# Shaping a Minibinder for a VRR-NUC Domain

The starting design is a 91-residue minibinder that lays its second helix across the target, a VRR-NUC domain-containing protein. Helix 1 reaches a target loop, while helix 3 rests on strand and loop residues.

Target sequence: MLEKHVENYLKILVEQSGGYCLKFVSPGTRGVPDRIILSPRGIFFVELKRPKGGRLSPQQKRWQKKFEDLGLKIHVLKNQEEVLTFVERYLT

Starting binder: NKKEKEEKLFKRVSKFLEKLESLIEKGGIDSLAGLIFYNFSRQLVEAGDAEGIARLLNKMAKISGIKNAEEFLKKLEEKYKDKIEKFEEEQ

The two are predicted to dock like this:
Amino acid sequence: MLEKHVENYLKILVEQSGGYCLKFVSPGTRGVPDRIILSPRGIFFVELKRPKGGRLSPQQKRWQKKFEDLGLKIHVLKNQEEVLTFVERYLT
Amino acid sequence: NKKEKEEKLFKRVSKFLEKLESLIEKGGIDSLAGLIFYNFSRQLVEAGDAEGIARLLNKMAKISGIKNAEEFLKKLEEKYKDKIEKFEEEQ
Repeated sequence: MLEKHVENYLKILVEQSGGYCLKFVSPGTRGVPDRIILSPRGIFFVELKRPKGGRLSPQQKRWQKKFEDLGLKIHVLKNQEEVLTFVERYLT
Repeated sequence: NKKEKEEKLFKRVSKFLEKLESLIEKGGIDSLAGLIFYNFSRQLVEAGDAEGIARLLNKMAKISGIKNAEEFLKKLEEKYKDKIEKFEEEQ
């Protein structure tokens, strides 16, 4: 419920910035980021975490390494304030 | 012209995506480039967004250090060619 509100806020702001915010689909592969963003500023990856349970799993950490090898960051966002900061910093 | 080039890329991506759909459920798209491509291309193809497809391919080529969109797509097709053929034979 709370995560859906943060997800919707992210999607709305990404779309307002001229981008696409999509759920990252990878059946059979664990630990990929929740969201993938295509924008005029680049391609971005977001993991949405509830404030209480915001630590990365071992599988998520392994994917983080694969992303880093390509020079890509996974942005971990826990609430609407962090979403707004992310959008303002990276998508505008 | 640019519009004709974008339309050709869109059709090529659409055909390739149809083949990738058969692999996704089995975890057969296991590279980061393949997963990024799959996730964006399925939405953009469904929307008929040829400019979006061209933008995606150009950005992925840049991230991957590949000289242009067509070369990126060629390399991705080559990467999954054998898996697609094997899956189709098993069906």

These structures are models, so every effect on binding should be read as a prediction rather than a measurement. Each trial makes one edit to the binder and is compared with the current lead, the best design up to that point.

## The flanking helices

Trial 1 makes I24→F in helix 1, where the isoleucine touches target P27. The edit is predicted to be very helpful, and the variant becomes the current lead. The phenylalanine reaches target V25 as well as P27, so its broad ring probably buries more of this nonpolar loop.

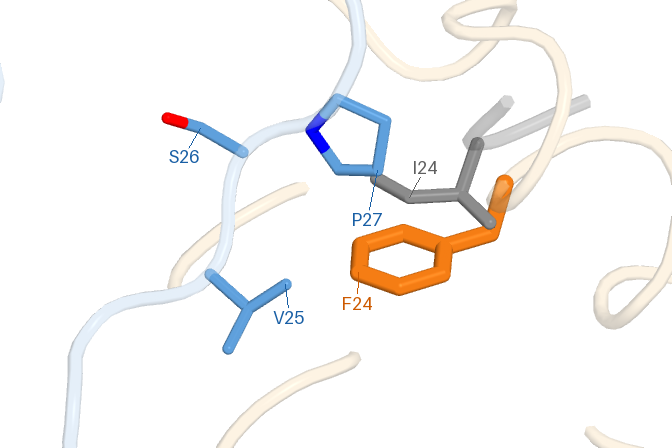
I24→F beside target V25, S26 and P27, with the old side chain gray, the new one orange and target residues blue. In every panel, a dashed line is a polar contact in that particular model; the description keeps to bonds found in a majority of the models.

Trial 2, K59→S, shortens a helix 3 lysine that lies against target L38, G42 and I43. This is predicted to be helpful and is carried forward. Serine keeps only the I43 contact, while binder R55 now meets target L38. The gain may come from removing a long, charged side chain from a largely hydrophobic patch.

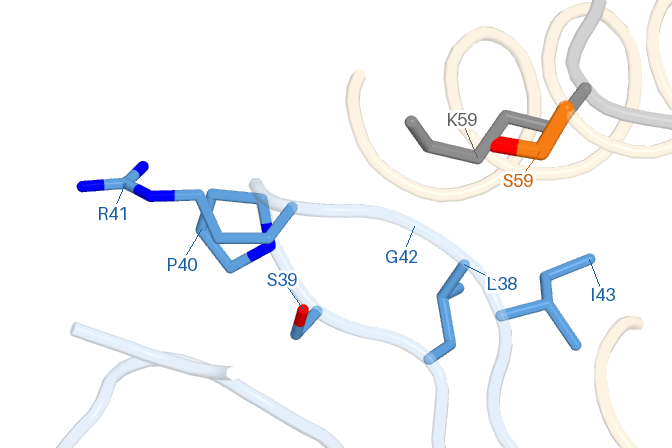
K59→S with the target segment from L38 to I43.

## The central helix and the following loop

In trial 3, L35→I alters a helix 2 leucine that contacts target F24, S26 and W63. The swap is predicted to be very harmful, so leucine stays. Isoleucine touches the same three residues, although binder L32 loses target F24. The contacts explain little here; branching close to the backbone may fit this site poorly.

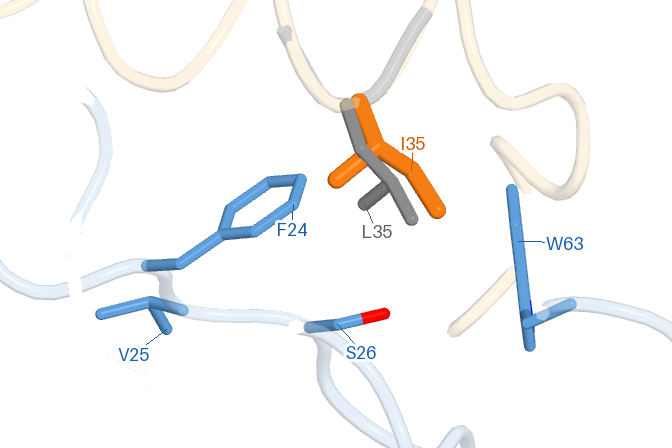
L35→I among target F24, V25, S26 and W63.

Binder D49, in the loop after helix 2, hydrogen-bonds to target Y20. Trial 4 tests D49→H, which is predicted to be very harmful and is set aside. Histidine rests against the tyrosine without that bond, and binder R55 gains a hydrogen bond to the backbone of target G18. The carboxylate is probably a better partner for the tyrosine hydroxyl.

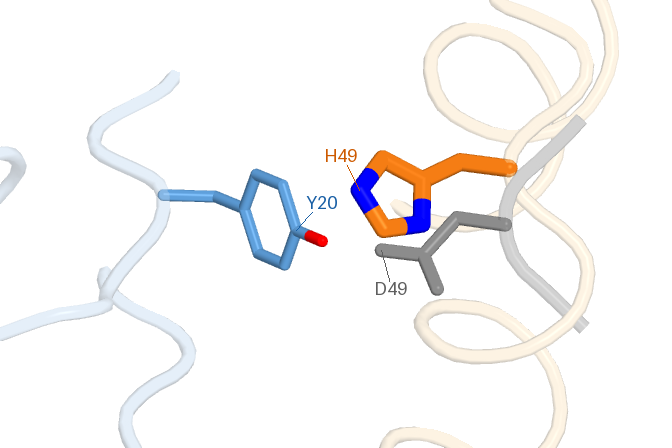
D49→H next to target Y20.

Trial 5, F40→G, removes a helix 2 ring that contacts target L22, I36, I37, L38 and I43. The removal is predicted to be helpful and joins the current lead. Glycine only grazes target L22 and L38. Elsewhere, binder L32, A47 and L56 gain contacts with target L70, Y20 and I43, respectively, while a few others lapse, including that of binder R55 with target L38. Glycine usually costs both packing and helix stability, so the ring may have been crowding the interface.

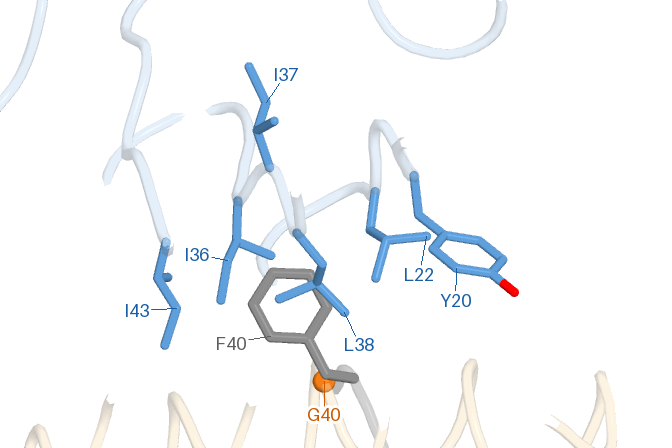
F40→G facing target L22, I36, I37, L38 and I43.

Trial 6 makes R42→N at a helix 2 arginine that only brushes target V25. It is predicted to be very harmful, and arginine is retained. The variant cannot be placed on the target reliably. So faint a contact does not explain this, though asparagine's low helix propensity may contribute.

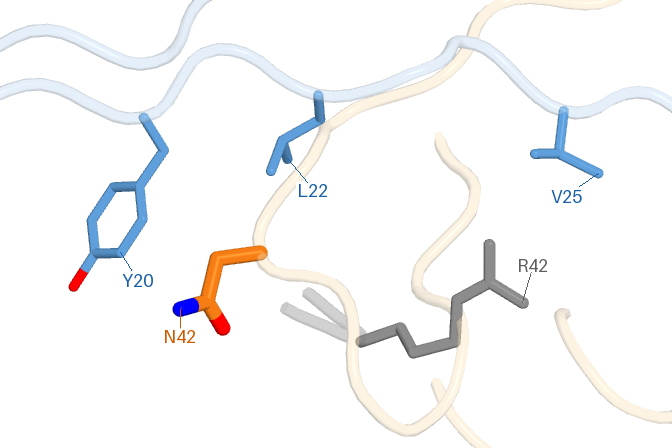
R42→N laid onto the earlier design's pose, near target Y20, L22 and V25.

Binder N39 sits against target F24 and V25 and hydrogen-bonds to the V25 backbone. In trial 7, N39→L is predicted to be very harmful and is dropped. No dependable model of the complex emerges. Leucine is similar in size but has no side-chain hydrogen-bond donor, which suggests that the bond helps position helix 2.

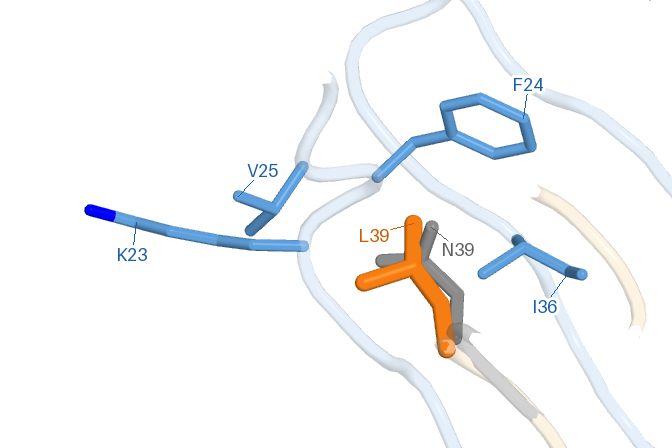
N39→L overlaid on the earlier design's pose, with target K23, F24, V25 and I36.

Trial 8, Q43→V, replaces a helix 2 glutamine touching target Y20 and L22. This edit is predicted to be harmless but brings no clear gain, so the current lead stands. Valine keeps both contacts, suggesting that the amide is dispensable.

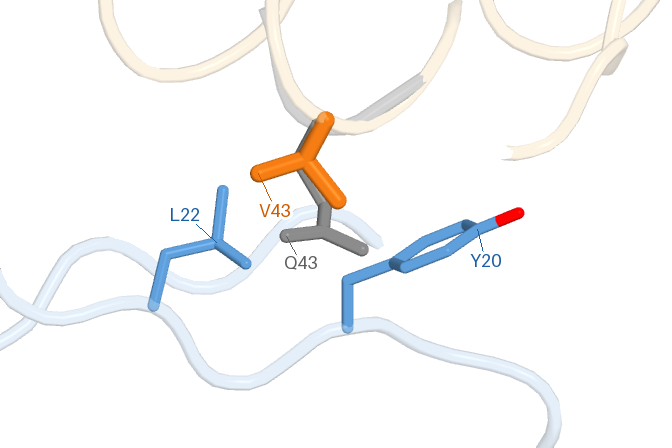
Q43→V alongside target Y20 and L22.

## The edges of the interface

Trial 9 introduces E25→I in helix 1, where the glutamate makes only glancing contact with target P27. The change is predicted to be harmful and is not kept. Isoleucine is just as loosely engaged. Binder Q43 gains a hydrogen bond to the target K23 backbone, binder L44 trades target L38 for L22, and binder Q43 and A47 lose target Y20. A hydrophobic side chain with little to cover may be a poor substitute for a water-friendly charge.

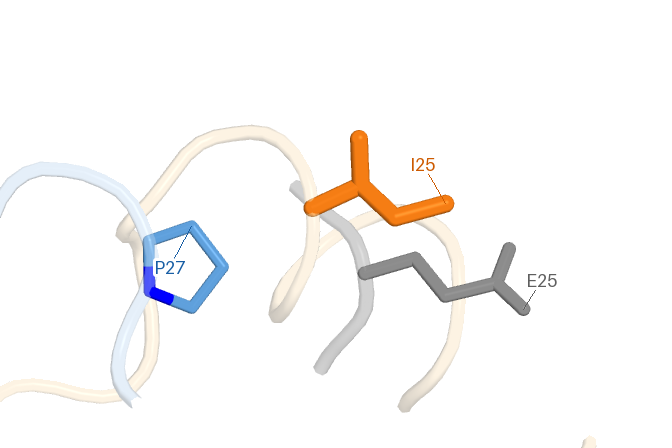
E25→I near target P27.

In trial 10, R55→W puts a large ring on helix 3 in place of an arginine touching target P40. It is predicted to be very harmful, leaving the current lead unchanged. Tryptophan spreads over target L38, S39, P40 and G42, but binder Q43 and A47 lose target Y20, and binder L56 loses target I43. The added bulk seems to win local contact at the expense of the wider fit.

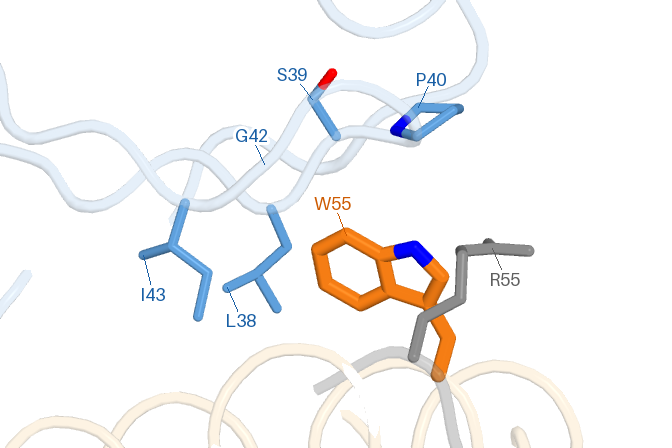
R55→W with target L38, S39, P40, G42 and I43.

Trial 11, F24→R, replaces the binder ring that covers target V25 and P27. The substitution is predicted to be harmful, so phenylalanine remains. Arginine scarcely reaches P27, and binder L35 loses target S26. As in trial 1, this loop appears to prefer a broad nonpolar partner.

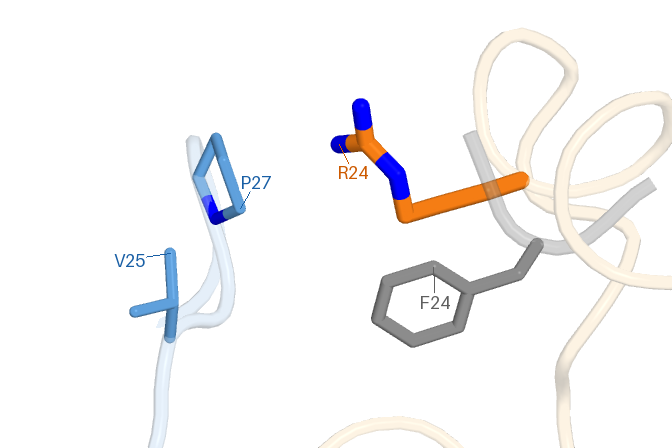
F24→R beside target V25 and P27.

## Helix 2 along the target's strand and loop

Trial 12 tries Q43→I at the glutamine lying against target Y20 and L22. Predicted to be harmless, it ranks about level with the current lead and is not adopted. Isoleucine preserves both contacts, as valine does, so modest packing seems sufficient here.

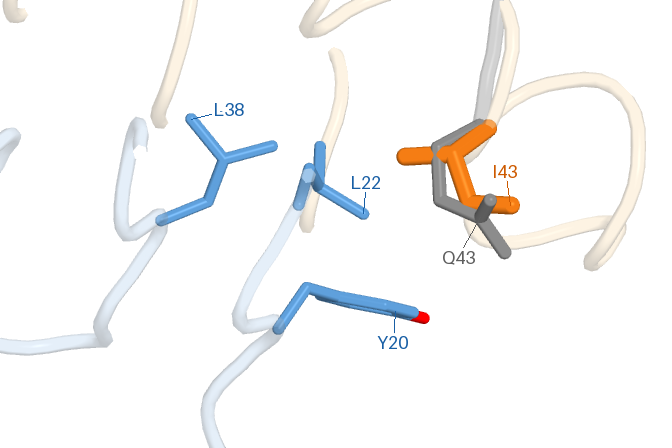
Q43→I with target Y20, L22 and L38.

Trial 13, N39→F, replaces the asparagine that touches target F24 and bonds to the target V25 backbone. The edit is predicted to be very harmful and is discarded. The binder's placement becomes uncertain. Like leucine, phenylalanine cannot supply the hydrogen bond, and its size may add crowding.

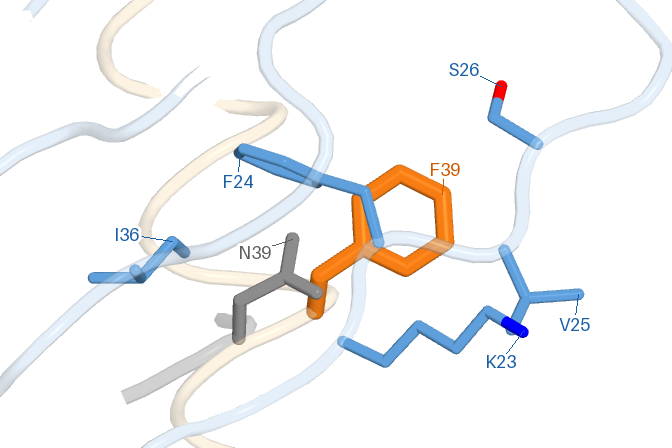
N39→F laid onto the earlier design's pose, with target K23 to S26 and I36.

In trial 14, N39→S puts a smaller side chain at the same site beside target F24 and V25. This is predicted to be harmful, and asparagine stays. Serine retains the backbone hydrogen bond and the F24 contact but no longer packs against V25. Keeping the bond plausibly explains why it fares less badly than leucine or phenylalanine.

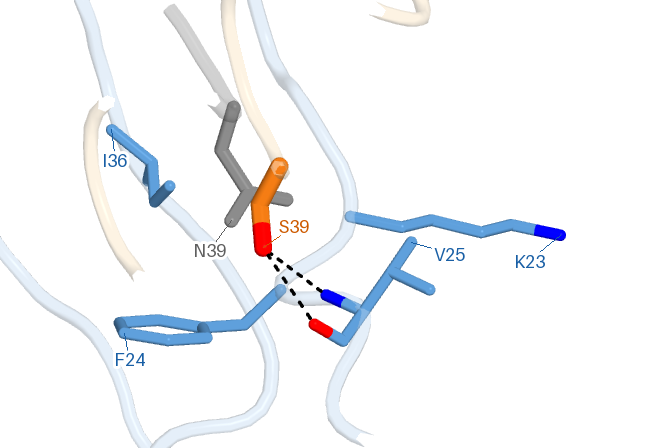
N39→S among target K23, F24, V25 and I36.

Trial 15 makes L35→S, where the current lead's leucine contacts target F24 and S26. The edit is predicted to be harmful and is left behind. Serine reaches only target F24, and the binder's own F24 loses target V25. The small polar side chain probably leaves the site underfilled.

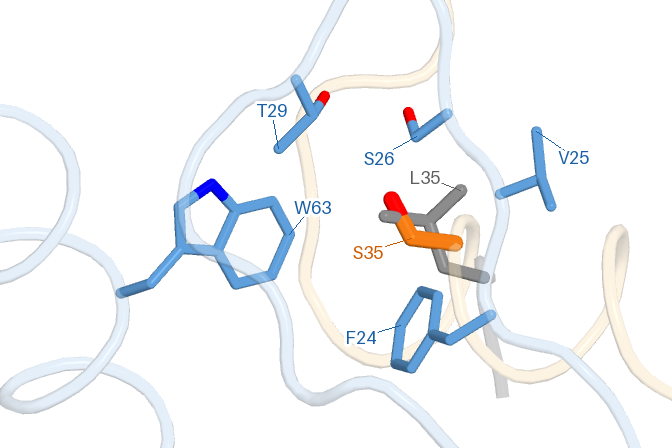
L35→S near target F24, V25, S26 and W63.

Trial 16, L35→Y, enlarges the same leucine against target F24 and S26. It is predicted to be very harmful, so the current lead holds. Tyrosine keeps both contacts, adds target W63 and hydrogen-bonds to target S26, yet binder F24 again loses target V25. Together with isoleucine and serine, this suggests that leucine's particular shape matters more than added contact.

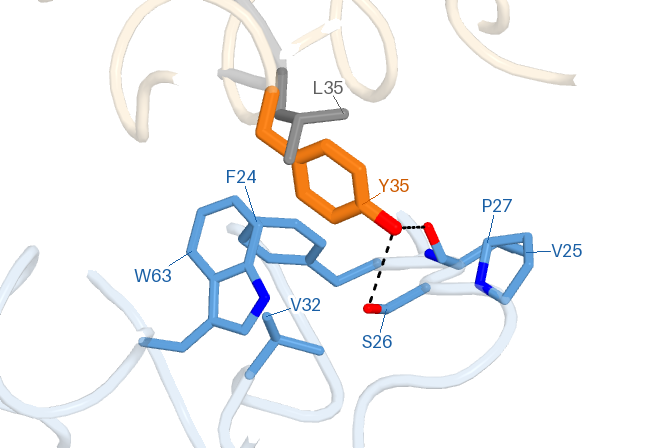
L35→Y with target F24 to P27, V32 and W63.

## What the target asks of a binder

The best design overall carries I24→F + K59→S + F40→G, a combination predicted to be very helpful relative to the start.

Final binder: NKKEKEEKLFKRVSKFLEKLESLFEKGGIDSLAGLIFYNGSRQLVEAGDAEGIARLLNSMAKISGIKNAEEFLKKLEEKYKDKIEKFEEEQ

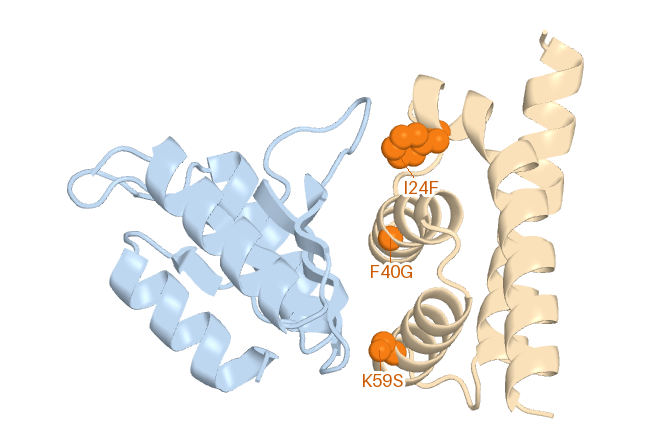
The whole final complex, with the target pale blue, the binder pale orange and side chains that differ from the start shown as orange spheres.

The predictions favor a mostly hydrophobic interface with well-placed polar anchors. At the target loop from F24 to P27, they favor an aromatic ring at binder position 24, leucine at 35, and asparagine at 39 to bond with the target V25 backbone. Aspartate at binder position 49 supplies another anchor, to target Y20. Binder L32, I36 and I63 add nonpolar packing in the model, although no trial tests them.

Near target L38 and I43, the predictions favor small residues, with glycine at binder position 40 and serine at 59. Binder position 43 accepts glutamine, valine or isoleucine, while binder E25, R42 and R55 each outrank the one replacement tried. The models argue against nonpolar residues at binder position 39, arginine at 24, reshaping the leucine at 35, and large rings at 40 or 55, even when those rings touch more of the target.